# Side-chain swaps in an antibody Fv against a BrnT family toxin

Target, a BrnT family toxin from Betaproteobacteria: MAAALEWDSAVIWPDTRRQYGEPRMAAIGYIGLRLYYVVFVDRAESRRVISLRKANQREVKRYAEA

Starting Fv: VH: QVQLQQSGAELVRPGTSVKVSCKASGYTFTSYFMQWIKQRPGQGLEWIGVIFPGYGLTDYNANFKGKATLTADKSSSIVYMQLSSLTSDDSAVYFCARDASLKLGFIEYWGQGTTLTVSS VL: DVVMTQTPLSLPVSLGDQASISCSSSQSVIVRKGETALHWYLQKPGQSPKLLIYKLSNRASGVPDRFSGSGSGTYFTLKISRVEAEDLGVYFCSQDSQSPDTFGGGTKLEIK

The site spanned the target's strand residues Y30, I31, R34, Y36 and V49 to K54, loop residues M1, E6, G32, L33, A55 and N56, and helix residues including Q57. Antibody residues carry H: (heavy) or L: (light) and are numbered sequentially along each chain; target residues have no prefix. All structures and outcomes came from computational prediction, not measurement.

## Step 1: H:L104V, L:R32Y and L:E35D

These swaps were predicted to impair binding severely. In CDR-L1, L:R32 had formed a salt bridge with E6, hydrogen-bonded to G32 and L33, and rested against Y30 and L33. L:E35 had touched L33, while H:L104 only grazed R34. Tyrosine cannot keep that salt bridge, a possible cause, but the variant gave no reliable complex to inspect.

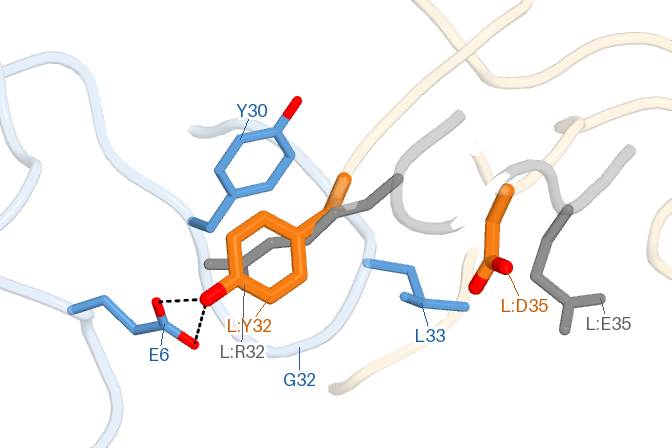
L:R32Y and L:E35D near E6, Y30, G32 and L33, with old side chains gray, new ones orange and target residues blue. In every panel, a dashed line is a polar contact in that particular model; a bond that most other predictions lack is treated as absent in the text.

## Step 2: L:E35Y and L:D101S

Predicted binding again fell sharply, and the Fv could not be placed with confidence. L:E35 had lain against L33, and L:D101 in CDR-L3 had paired with K54. Neutral serine probably left that lysine less well compensated.

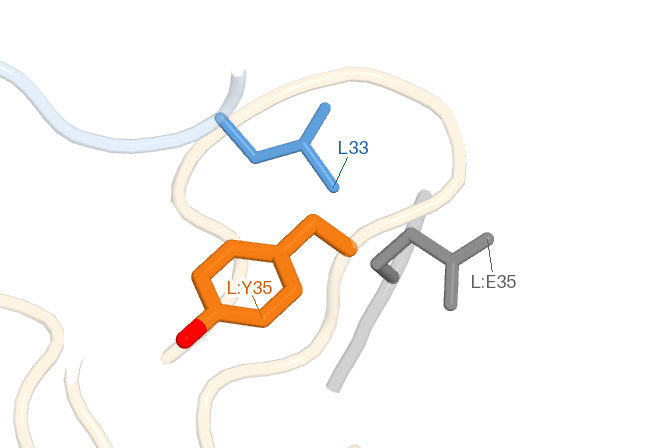
L:E35Y beside L33.

## Step 3: H:F33I and H:K103N

This pair was predicted to be damaging. H:F33 in CDR-H1 had covered Y36 and L52, while H:K103 in CDR-H3 touched G32 and shared a backbone hydrogen bond with L33. Smaller side chains may have reached less of this surface, though the new arrangement was unresolved.

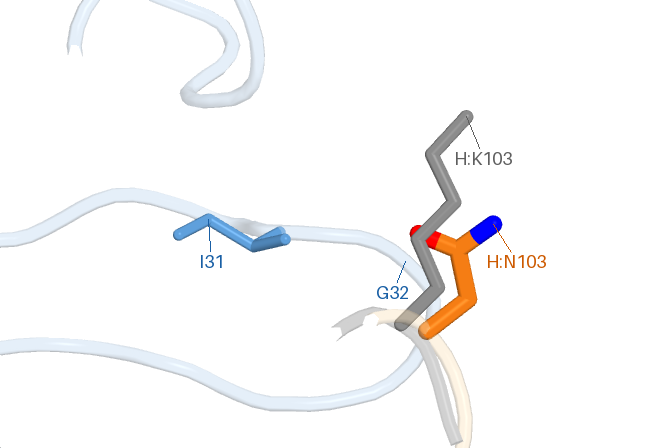
H:K103N near I31 and G32.

## Step 4: H:F52E and L:D101P

Binding was predicted to suffer. The swaps put a charge where H:F52 in CDR-H2 had met nonpolar M1, and removed the charge facing K54. Either could have hurt; no dependable structure emerged.

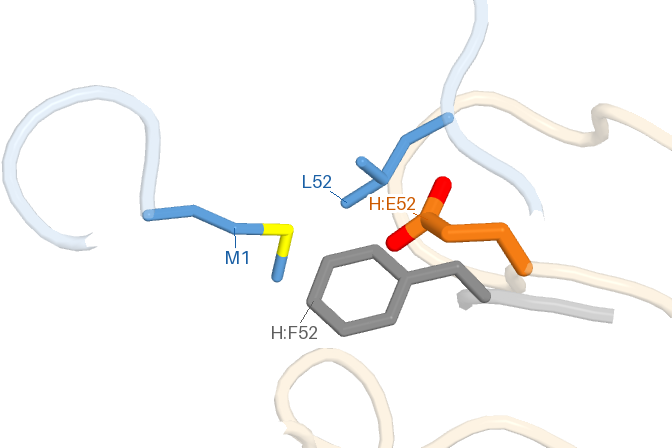
H:F52E near M1 and L52.

## Step 5: H:G105D and L:V31K

A large loss of binding was predicted, with no trustworthy complex. H:G105 had hydrogen-bonded to K54 through its backbone, and L:V31 had touched L33. Lysine seems a poor match for that greasy residue, especially beside positively charged R34.

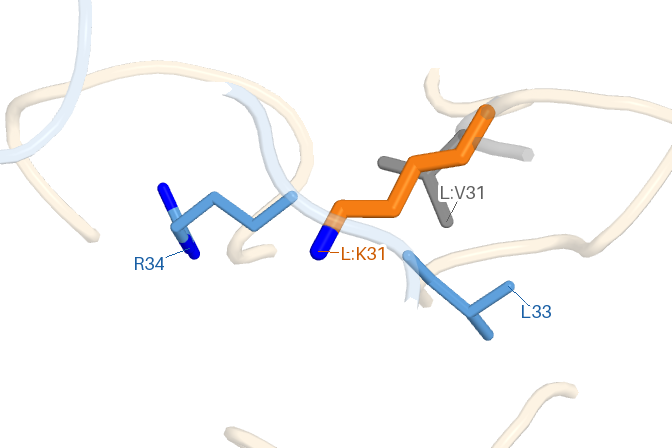
L:V31K near L33 and R34.

## Step 6: H:Q35D and H:F52Y

These swaps were predicted to be tolerated, leaving binding about unchanged. Tyrosine kept an aromatic ring against M1, and neither H:Q35 nor its replacement made lasting target contact. Elsewhere, L:V31 and L:R32 lost contacts with L33, and L:D101 lost its bridge to K54. The starting Fv remained the best design so far.

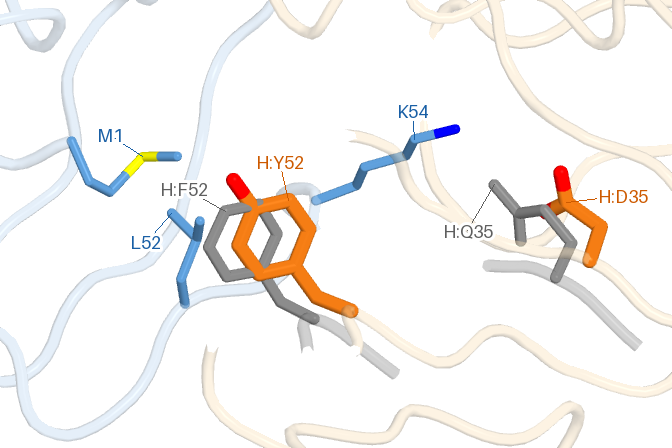
H:F52Y and H:Q35D with M1, L52 and K54.

## Step 7: H:K103G and L:V31R

The pair was predicted to be very damaging. Glycine removed the H:K103 side chain near G32, and arginine again put a positive charge by L33 and R34. With no convincing placement of the Fv, neither could be singled out.

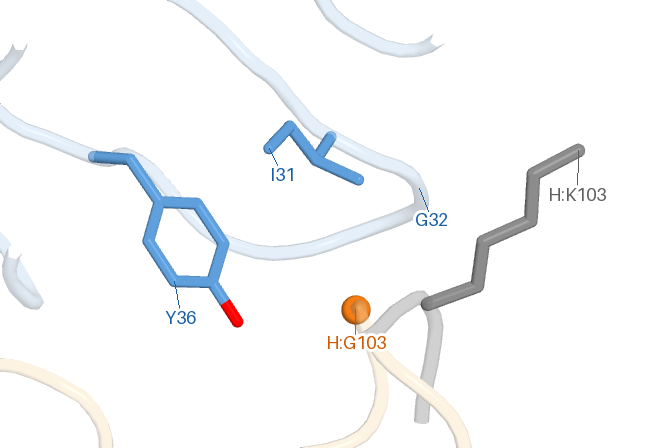
H:K103G near I31, G32 and Y36.

## Step 8: L:V31L and L:Q98P

Together these were predicted to improve binding. Leucine reached R34 as well as L33, and proline added N56 to the existing Q57 contact, suggesting a closer fit for both light-chain loops. H:L102 also settled against Y36 and L:K55 against L33, while L:D96 lost its packing on R34. Both swaps were carried forward.

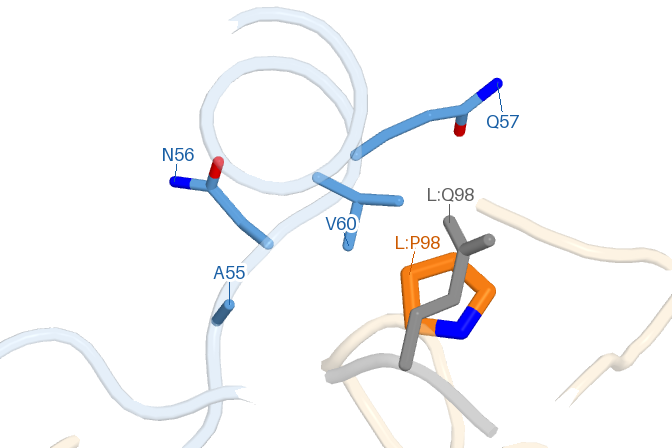
L:Q98P with A55, N56, Q57 and V60.

## Step 9: H:L57M and L:D96E

Although conservative, these swaps were predicted to impair binding. H:L57 had spanned I50, S51 and L52; methionine touched only S51. L:D96 had bridged to both R34 and K54, whereas the longer glutamate kept only the R34 bridge and lost a backbone hydrogen bond. Geometry apparently mattered alongside charge.

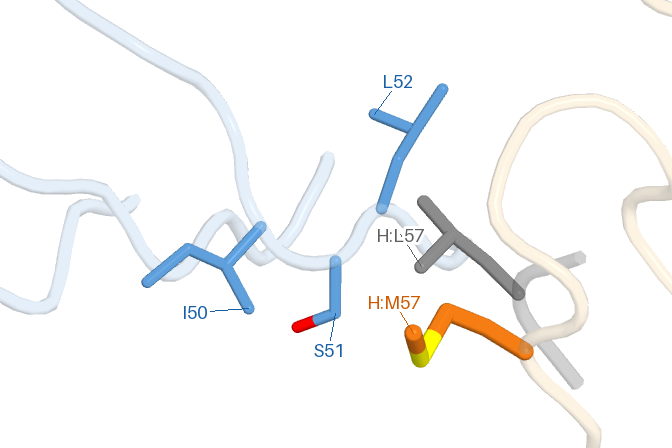
H:L57M beside I50, S51 and L52.

## Step 10: H:L57N and H:L102I

This pair was predicted to be advantageous. Asparagine traded some of leucine's packing for hydrogen bonds to S51 and the L52 backbone, a plausible match for a strand's exposed polar groups. Neighbouring H:Y55 gained contacts along I50 to L52. H:I102 kept leucine's contacts with I31, Y36 and L52 and added M1. Although H:K103 and L:K55 lost their L33 contacts, this became the best design so far.

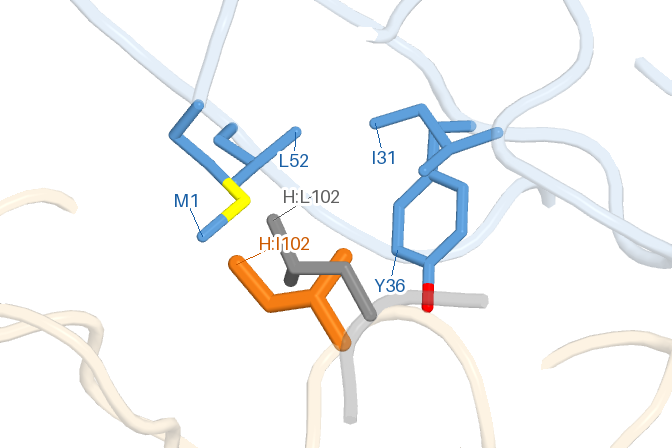
H:L102I among M1, I31, Y36 and L52.

## Step 11: H:F52L and H:D99R

Modelled binding dropped steeply, and the complex became uncertain. H:F52 had rested on L52, and H:D99 in CDR-H3 had formed a salt bridge with K54. Reversing that charge probably introduced repulsion, though the lost ring may also have mattered.

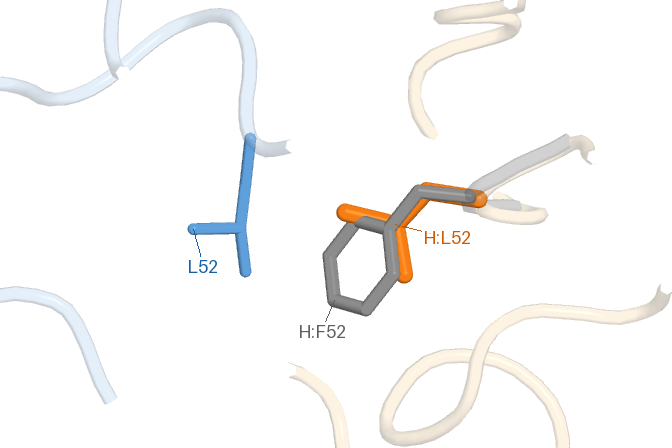
H:F52L beside L52, with the variant laid onto the earlier design's pose.

## Step 12: H:Y55E, L:L31V and L:S97T

The trio was predicted to impair binding greatly. H:Y55 had lain along V49 to L52, but glutamate only brushed M1, V49 and I50, and H:N57 lost its S51 hydrogen bond. Valine lost R34 and scarcely reached L33, while threonine gave up a faint R34 contact. Thinner packing in both chains likely outweighed a few gains elsewhere.

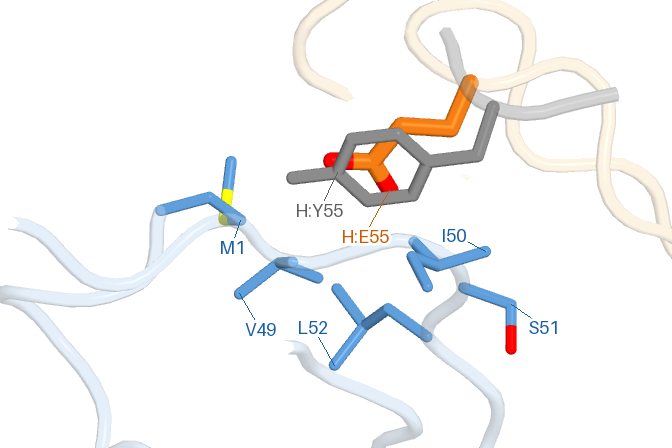
H:Y55E with M1, V49, I50, S51 and L52.

## Step 13: H:F33V and L:L31F

These swaps were predicted to be strongly damaging. H:F33 had touched Y36, L52 and R53; valine, presumably too short, held none of them. L:F31 kept L33 but lost R34, so extra bulk brought no extra reach. The H:N57–S51 hydrogen bond and L:D96–K54 bridge also disappeared.

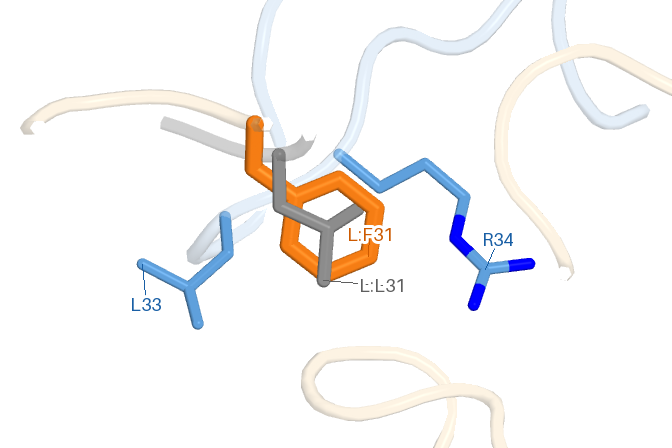
L:L31F beside L33 and R34.

## Step 14: L:S99G and L:D101Y

Weaker binding was predicted. Glycine preserved the backbone hydrogen bond to A55 but lost serine's packing on K54. Tyrosine replaced the K54 salt bridge with a hydrogen bond, and H:G105 released K54 too. A looser hold on this lysine was the likely cost.

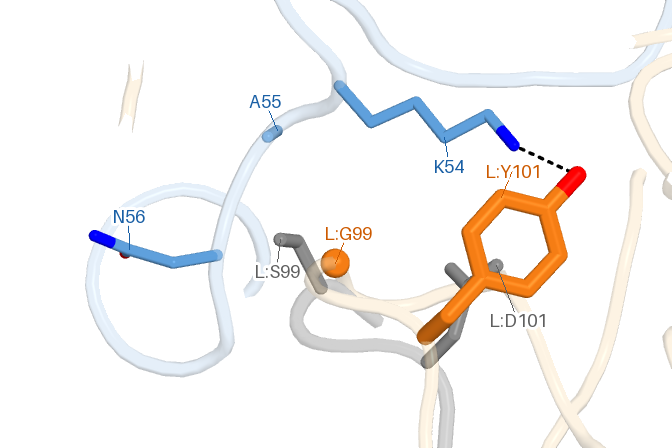
L:S99G and L:D101Y with K54, A55 and N56.

## Step 15: H:G105P, L:K33G and L:P98Q

This combination was predicted to impair binding. H:P105 added packing on R34 and K54 and kept the backbone hydrogen bond, but returning to L:Q98 lost N56. H:I102 also left L52, and H:L104 lost its backbone hydrogen bond to R34. Neither L:K33 nor its replacement steadily touched the target, so contacts did not reveal that swap's role.

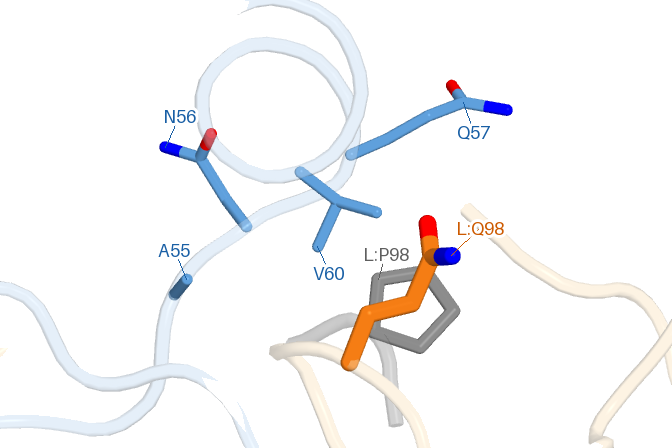
L:P98Q with A55, N56, Q57 and V60.

## Step 16: H:L104E, H:G105P and L:V29L

These swaps were predicted to improve binding and were kept. H:E104 formed a salt bridge with R34, where leucine had offered only a backbone hydrogen bond. H:P105 lay against R34 and K54, losing glycine's hydrogen bond, and L:L29, like valine, made no lasting contact. H:K103 and L:D96 gained backbone hydrogen bonds to R34 and K54 respectively, while the H:D99–K54 bridge was among the losses. The new charge pair may have helped; proline's effect was unclear, given step 15.

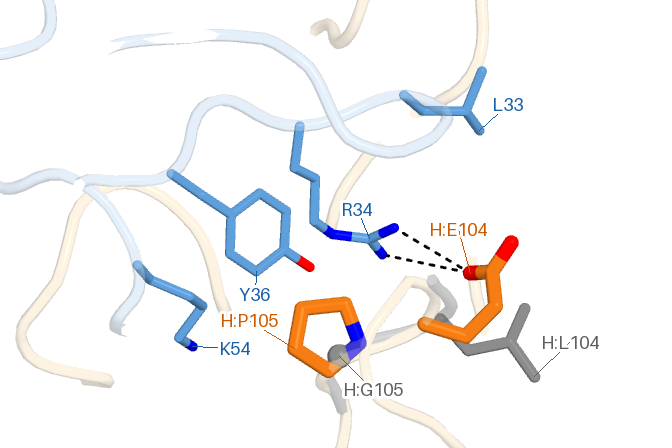
H:G105P and H:L104E with L33, R34, Y36 and K54.

## What the target wants from a binder

The best design overall carried H:L57N, H:L102I, H:L104E, H:G105P, L:V29L, L:V31L and L:Q98P. It gave a confident modelled interface and was predicted to bind far better than the start.

Final Fv: VH: QVQLQQSGAELVRPGTSVKVSCKASGYTFTSYFMQWIKQRPGQGLEWIGVIFPGYGNTDYNANFKGKATLTADKSSSIVYMQLSSLTSDDSAVYFCARDASIKEPFIEYWGQGTTLTVSS VL: DVVMTQTPLSLPVSLGDQASISCSSSQSLILRKGETALHWYLQKPGQSPKLLIYKLSNRASGVPDRFSGSGSGTYFTLKISRVEAEDLGVYFCSQDSPSPDTFGGGTKLEIK

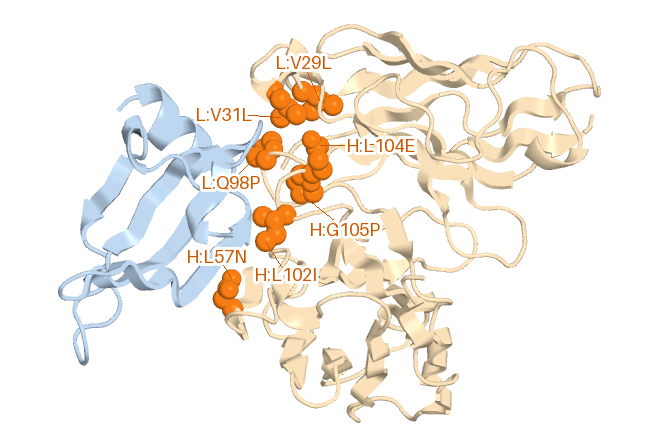
The final complex, with the target pale blue, the binder pale orange and side chains that differ from the start as orange spheres.

Because swaps came in groups, individual preferences remain inferences. The predictions favored acidic partners for R34 and K54, from H:E104, L:D96 and L:D101, and keeping L:R32 opposite E6. Around V49 to R53 they favored aromatic rings at H:F33, H:F52 and H:Y55, with H:N57 supplying hydrogen bonds. Medium-sized nonpolar residues suited the remaining pockets: H:I102 against M1, I31 and L52, L:L31 against L33 and R34, and L:P98 against N56 and Q57.

The predictions disfavored designs that added positive charge near R34 or K54, replaced L:D101 with a neutral residue, shortened H:K103, or exchanged those heavy-chain rings for smaller or acidic side chains.